User: Which surface of this DUF7344 domain-containing protein does the nanobody cover?

Target: MKYGDDMTPQARTPDDTDTGTDEIPSTTLFAMFANERRQQILAYLIRRPGDVLLGDLAEYIAINEGNATQEWYERICTDLYHSHLPQMRDCGLVTYDLETEAISLSVERGVLSPYLELTTNV

Starting nanobody: EVQLVESGGGLVQPGGSLRLSCAASGFFSRFYAMGWFRQAPGQEREFVAAIRGPGGRTDYSDSAEGRFTISRDNAKNTVYLQMNSLKPEDTGVYFCARAKENGGRIEWAVWGQGTQVTVSS

Folding the sequences together gives this model.
Amino acid sequence: MKYGDDMTPQARTPDDTDTGTDEIPSTTLFAMFANERRQQILAYLIRRPGDVLLGDLAEYIAINEGNATQEWYERICTDLYHSHLPQMRDCGLVTYDLETEAISLSVERGVLSPYLELTTNV
Amino acid sequence: EVQLVESGGGLVQPGGSLRLSCAASGFFSRFYAMGWFRQAPGQEREFVAAIRGPGGRTDYSDSAEGRFTISRDNAKNTVYLQMNSLKPEDTGVYFCARAKENGGRIEWAVWGQGTQVTVSS
Repeated sequence: MKYGDDMTPQARTPDDTDTGTDEIPSTTLFAMFANERRQQILAYLIRRPGDVLLGDLAEYIAINEGNATQEWYERICTDLYHSHLPQMRDCGLVTYDLETEAISLSVERGVLSPYLELTTNV
Repeated sequence: EVQLVESGGGLVQPGGSLRLSCAASGFFSRFYAMGWFRQAPGQEREFVAAIRGPGGRTDYSDSAEGRFTISRDNAKNTVYLQMNSLKPEDTGVYFCARAKENGGRIEWAVWGQGTQVTVSS
């Protein structure tokens, strides 16, 4: 496991620098959390350590909004694809691969948990 | 819960054509990733074709490229596999599948029961 490594523990302090959103202005973070659908996107992603698909995310949102019709689901898909995911990608909150539509968080999950607790009951 | 039901399999001579259908229940859209797989007796299930993304990007195995075409009809909640120039080695059970996130990983997790395709003279 340790091949020629210095056995000295790393001096870095990840917990002291838990600022996965250091590169995102707080006004941008507040703006992102001010939208109910973006709150749901982040709540979904914080519980999933890897990539997710747009279709599954839209399904989650449709159920949470209490309107699980095909028409509402399609509106959510359009909203995610054209608005929310591009905005969240552009500000550094998510990685969104347009070819595969795989989505993942670009920030550490611990940074987001307090915001989600303030904005959701889940 | 999503269910996938395949149809359109059968017996065909080499060089012939078949169109497989996969009817899906539940939510369906161009944002789901759908695919076709096949399994010959005594072999592992192998990838044949996939359609994904809003633009309908398609991917094919080497053996399917140029002969098979995957497509979807969102109004009918159906995915198709048009198979042309069939060969005996295309014989097997063909399965429709949908990719889903499961435990933070994207995997082919929803499967139909399969439809038999037999290519022989």

Expert: It covers an acidic patch of helices, loops and short strands with exposed tyrosines and leucines. The binder's CDR1 lays Phe27, Phe31 and Tyr32 against the helical face carrying target Glu59, Tyr73 and Tyr81. CDR2 reaches target Glu99 and Glu101, while CDR3 follows the target from Arg48 to Glu59. Numbering is sequential along each chain and follows no antibody scheme. All structures and binding effects here are computed, and none is measured.

User: What does G26T do in the first trial?

Expert: Predicted binding is essentially unchanged, so the starting design remains the current lead. Gly26 in CDR1 only grazes target Gln70, whereas threonine hydrogen-bonds to its backbone. Binder Phe27 and Phe31 gain backbone hydrogen bonds, but Phe27 and Ile106 lose some packing, which may cancel the benefit.

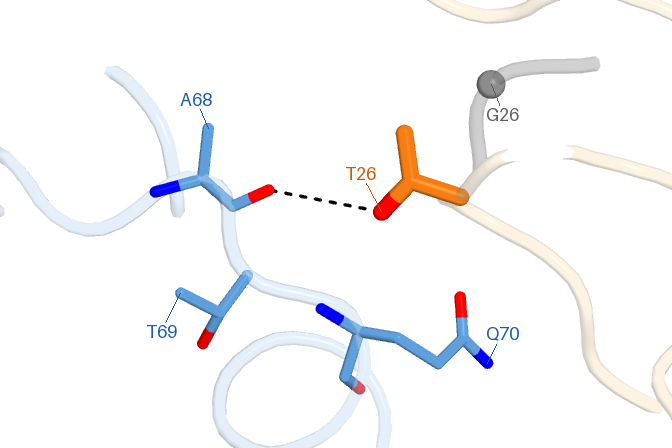
G26T beside target Ala68, Thr69 and Gln70, with the old side chain gray, the new one orange and target residues blue. These views use one predicted model apiece and draw its polar contacts as dashes; the text goes by what most predictions agree on, which may be fewer bonds.

User: And G103E, in CDR3?

Expert: Predicted affinity holds steady, and the substitution is not kept. The glycine just brushes target Pro49, and the glutamate finds no lasting partner, so its charge probably stays clear of the acidic surface.

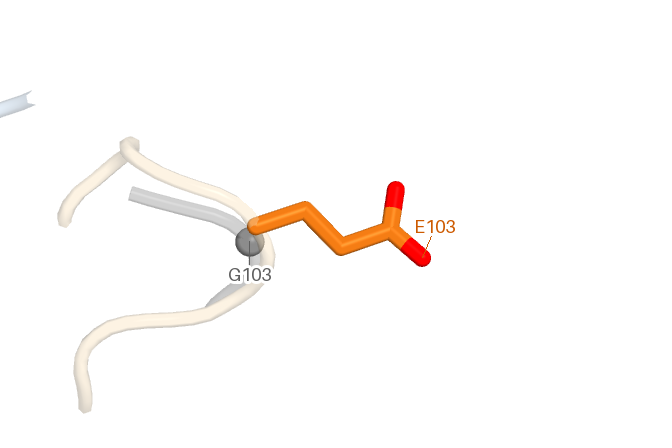
G103E, with no target residue near enough to be drawn.

User: What about Y32V?

Expert: It is expected to make little difference, so Tyr32 stays. The tyrosine rests against target Gly55 and Tyr73 and hydrogen-bonds to Glu59 and Tyr73, while valine hardly reaches the surface. New contacts may compensate, including binder Phe27 against target Ala62 and a salt bridge from binder Lys100 to target Glu59.

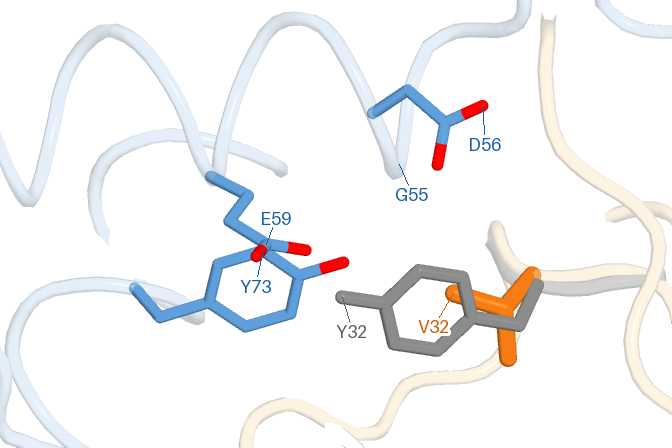
Y32V with target Gly55, Asp56, Glu59 and Tyr73.

User: How do G55D, R105E and I106L fare together?

Expert: Predicted binding is weaker, and none is kept. In the current lead, binder Gly55 in CDR2 has no stable contact, while in CDR3 Arg105 skims target Asp51 and Ile106 lies against Asp51 and Leu53. The variant cannot be placed reliably. Adding negative charge near an acidic target may be the problem, but no single substitution can be blamed.

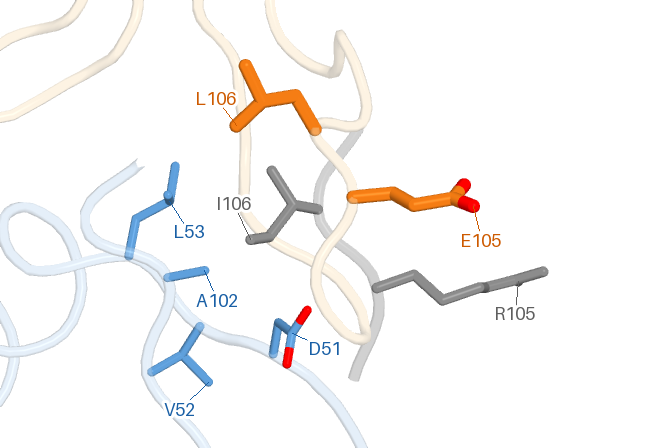
I106L and R105E laid onto the earlier pose, near target Asp51, Val52, Leu53 and Ala102.

User: What happens with G104E?

Expert: Predicted affinity decreases sharply, so the glycine stays. Binder Gly104 makes a backbone-to-backbone hydrogen bond with target Asp51, and the variant has no dependable pose. Such a close approach may leave no room for a side chain, or CDR3 may need glycine's backbone flexibility.

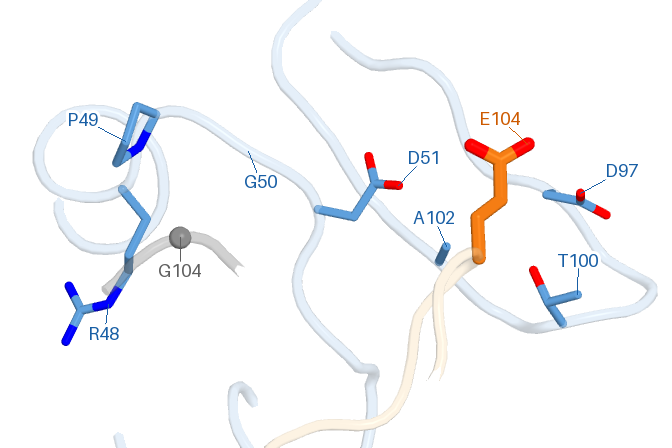
G104E laid onto the earlier pose, near target residues including Arg48, Asp51 and Asp97.

User: And R57K, in CDR2?

Expert: Predicted binding is about the same, and Arg57 is retained. The arginine leans on target Glu99, and lysine forms a salt bridge with it. Either long, positive side chain seems to suit this acidic loop.

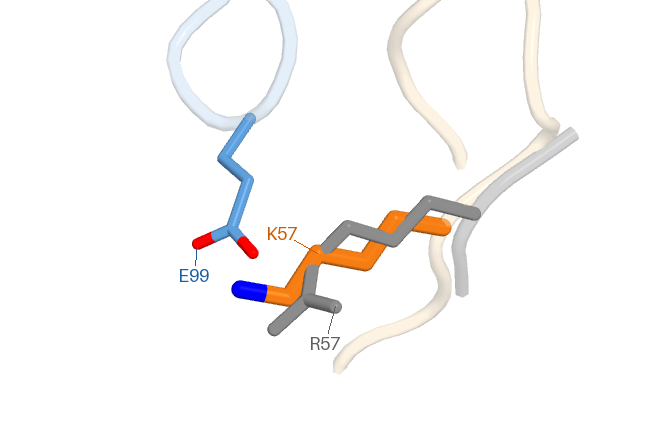
R57K beside target Glu99.

User: What does the trial combining F27H, F31V and Y32R give?

Expert: Much weaker predicted binding, so the current lead stands. Binder Phe27 sits among target Glu59, Ala68, Thr69, Gln70 and Tyr73. Binder Phe31 covers target Leu54, Cys77, Tyr81 and Glu101, and binder Tyr32 meets target Gly55, Glu59 and Tyr73. The variant's placement is uncertain, but smaller or more polar residues probably strip away much of this aromatic packing. Their separate effects are unknown.

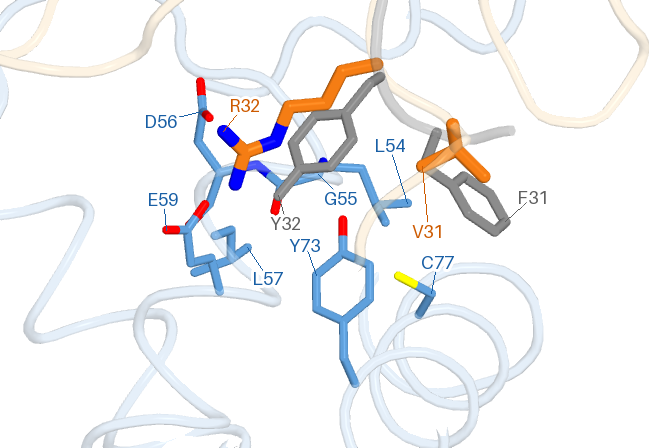
F31V and Y32R laid onto the earlier pose, near target residues including Leu54, Glu59, Tyr73 and Cys77.

User: How about R30V, A50L and E101S?

Expert: Predicted affinity increases, and this variant becomes the current lead. Binder positions 30 and 50 make no lasting target contact before or after. In CDR3, Glu101 forms a salt bridge with target Arg48. Serine gives that up, keeps the contact with target Val52 and the backbone hydrogen bond to Asp56, and adds hydrogen bonds to Asp56 and the Leu53 backbone. Binder Arg52 also gains a hydrogen bond to the backbone of target Glu99, while binder Pro54 loses its packing against target Glu101. A small hydroxyl plausibly suits the vicinity of Asp56 better than a carboxylate, though the trial does not isolate it.

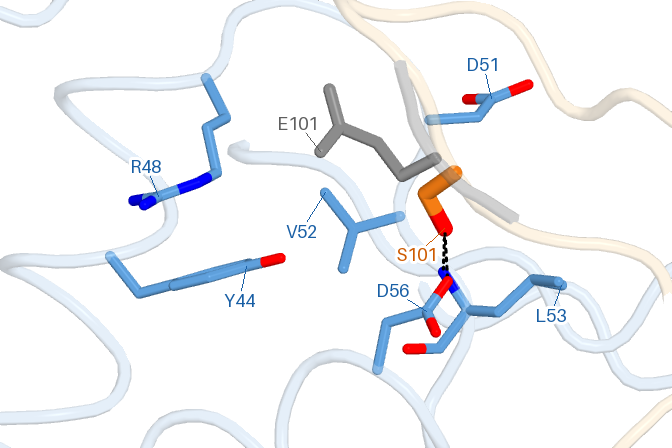
E101S with target Tyr44, Arg48, Asp51, Val52, Leu53 and Asp56.

User: What does G104Q do on that background?

Expert: It is expected to hurt badly and is dropped. Here binder Gly104 only lightly touches target Pro49, Gly50 and Asp51, and the glutamine variant has no trustworthy pose. Since a neutral side chain fares as poorly as glutamate, crowding or backbone shape is a likelier cause than charge.

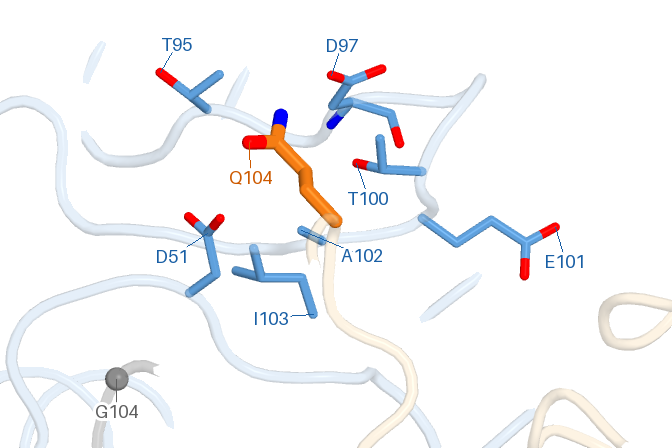
G104Q laid onto the earlier pose, near target residues including Asp51, Asp97 and Ala102.

User: And F27R?

Expert: Predicted binding is weaker, so Phe27 stays. Its ring spreads across target Glu59, Ala68, Thr69, Gln70 and Tyr73. Arginine retains packing only against Gln70 and hydrogen-bonds to the Ala68 backbone, with no salt bridge to Glu59. Broad, flat contact appears more useful here than positive charge.

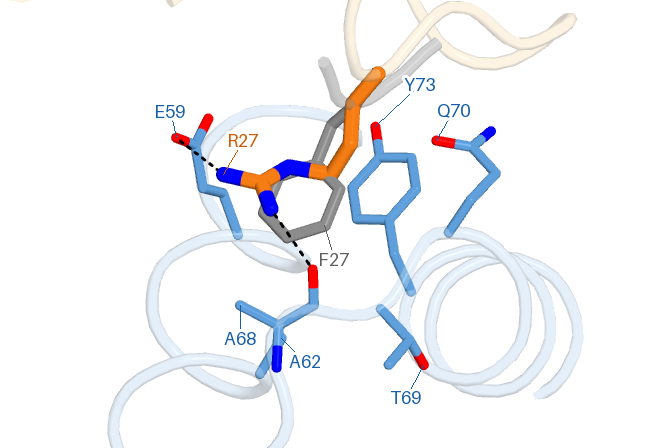
F27R with target Glu59, Ala62, Ala68, Thr69, Gln70 and Tyr73.

User: What comes of K100D, in CDR3?

Expert: Predicted binding is much stronger, making this the current lead. The lysine scarcely touches target Leu53 and Asp56, and the aspartate sits near Asp56, where like charges would normally repel. Binder Tyr32 trades its contacts with target Tyr73 for packing and hydrogen bonds with Asp56, and binder Arg98 loses its salt bridge to target Glu59. The rearrangement may contribute, but the contacts do not explain so large a gain.

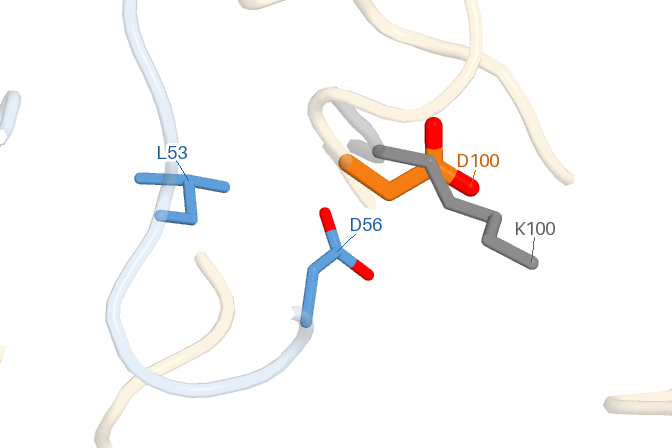
K100D beside target Leu53 and Asp56.

User: What about Y32H, R98E and D100R together?

Expert: Predicted affinity decreases, and the current lead is unchanged. Histidine preserves much of binder Tyr32's contact with target Gly55 and Asp56 but loses the hydrogen bond to the Gly55 backbone. Binder position 98 loses its faint contact with Asp56, and Arg100 forms salt bridges with target Asp56 and Glu59. In CDR2, Arg57 switches from target Glu99 to Glu101, while Arg52 loses its own bridge to that glutamate. The cause cannot be singled out, but new salt bridges evidently do not guarantee a better design.

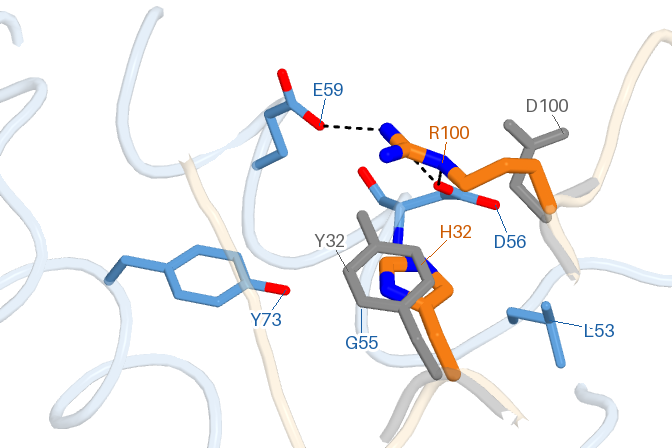
Y32H and D100R with target Leu53, Gly55, Asp56, Glu59 and Tyr73.

User: How does S29M fare?

Expert: Predicted binding is far weaker, so the serine remains. Ser29 in CDR1 nestles against target Tyr73 and hydrogen-bonds to it, whereas the variant cannot be positioned with confidence. Methionine lacks the hydroxyl and may be too long to fit against this helix.

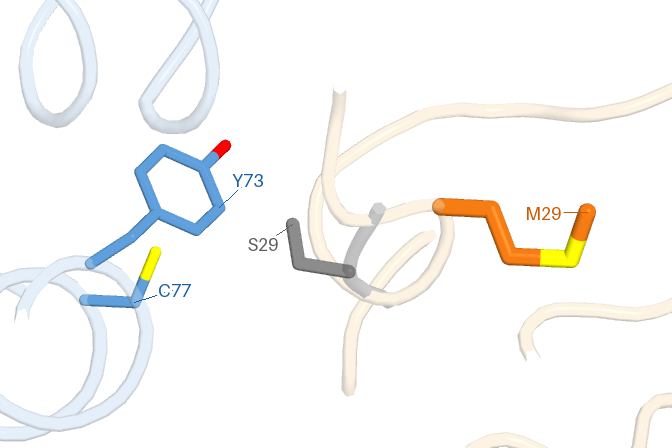
S29M laid onto the earlier pose, beside target Tyr73 and Cys77.

User: And R52G, in CDR2?

Expert: This substitution is expected to hurt and is not kept. Binder Arg52 lies against target Glu101, forms a salt bridge with it and hydrogen-bonds to the Glu99 backbone. Glycine hardly reaches Glu101, and binder Ser29 also loses its hydrogen bond to target Tyr73. Arginine's reach and charge likely both suit this acidic edge.

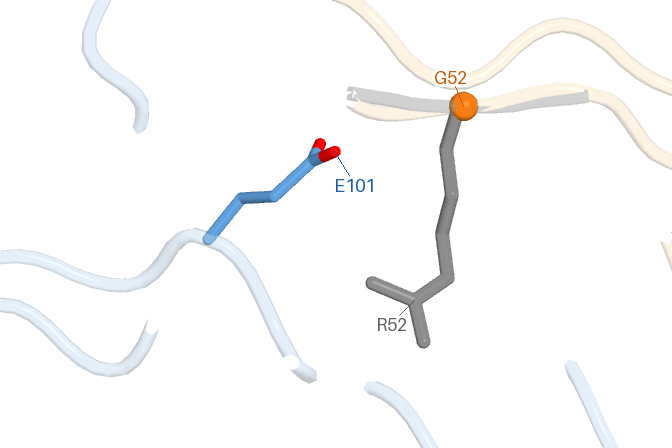
R52G beside target Glu101, with the old binder laid onto the new pose.

User: What does A99T do?

Expert: Predicted affinity increases, so Thr99 joins the current lead. Both alanine and threonine at this CDR3 position only brush target Leu53. However, binder Tyr32 now packs against Leu53, and binder Gly104 regains its backbone hydrogen bond with target Asp51. The effect may be indirect, through the shape of the loops.

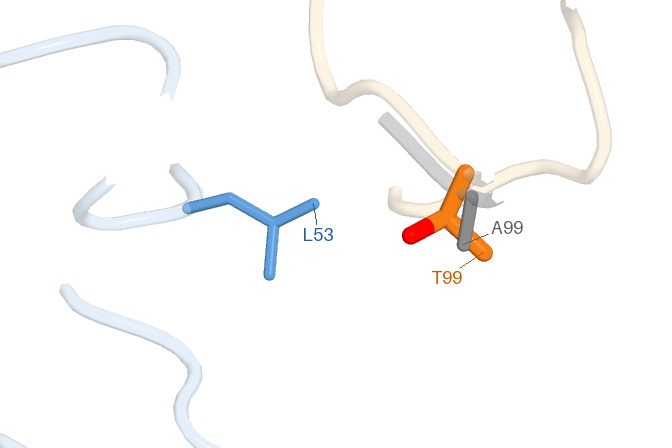
A99T beside target Leu53.

User: And S101I?

Expert: Predicted affinity decreases steeply, and Ser101 stays. The serine fits against target Val52 and Leu53 and hydrogen-bonds to Asp56 and the Leu53 backbone. No reliable pose emerges with isoleucine. Since the larger glutamate is accommodated in the starting design, isoleucine's branching or lack of polarity is a likelier cause than size alone.

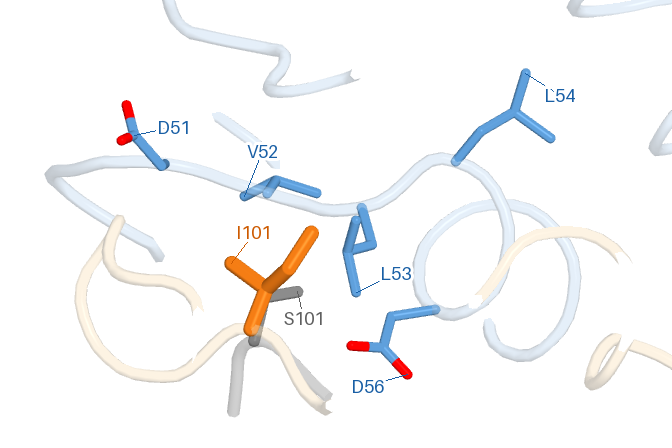
S101I laid onto the earlier pose, near target Asp51, Val52, Leu53, Leu54 and Asp56.

User: Which design ranks highest overall?

Expert: The one carrying R30V, A50L, A99T, K100D and E101S. Its predicted binding is much stronger than the starting design's, and its interface is modelled with confidence.

Final nanobody: EVQLVESGGGLVQPGGSLRLSCAASGFFSVFYAMGWFRQAPGQEREFVALIRGPGGRTDYSDSAEGRFTISRDNAKNTVYLQMNSLKPEDTGVYFCARTDSNGGRIEWAVWGQGTQVTVSS

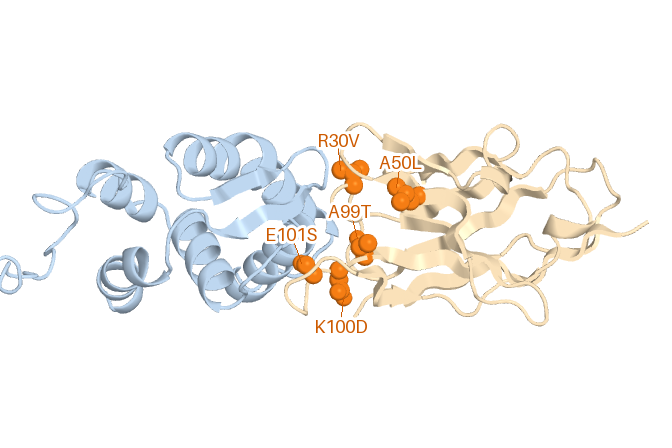
The whole final complex, with the target pale blue, the binder pale orange and side chains that differ from the start as orange spheres.

User: What does this target want from a binder?

Expert: In CDR1, the predictions favor aromatic rings against the target's helices: Phe27 by target Gln70 and Tyr73, and probably Phe31, never varied alone, over target Leu54, Cys77 and Tyr81. Between them they favor a small, polar Ser29. Binder Tyr32 ends up against target Leu53, Gly55 and Asp56, although valine is tolerated in the starting design.

In CDR2, they favor long, positive side chains facing target Glu99 and Glu101, with arginine at binder position 52 and arginine or lysine at 57.

In CDR3, they favor Thr99, Asp100, a hydrogen-bonding residue such as Ser101, and Gly104, with Ile106 resting on target Leu53. The preference for Asp100 over lysine shows that the target's acidity does not call for positive charge everywhere.

The changes expected to hurt are glutamate or glutamine at binder position 104, methionine at 29, isoleucine at 101, arginine at 27, glycine at 52, and replacing the CDR1 rings at 27, 31 and 32 together.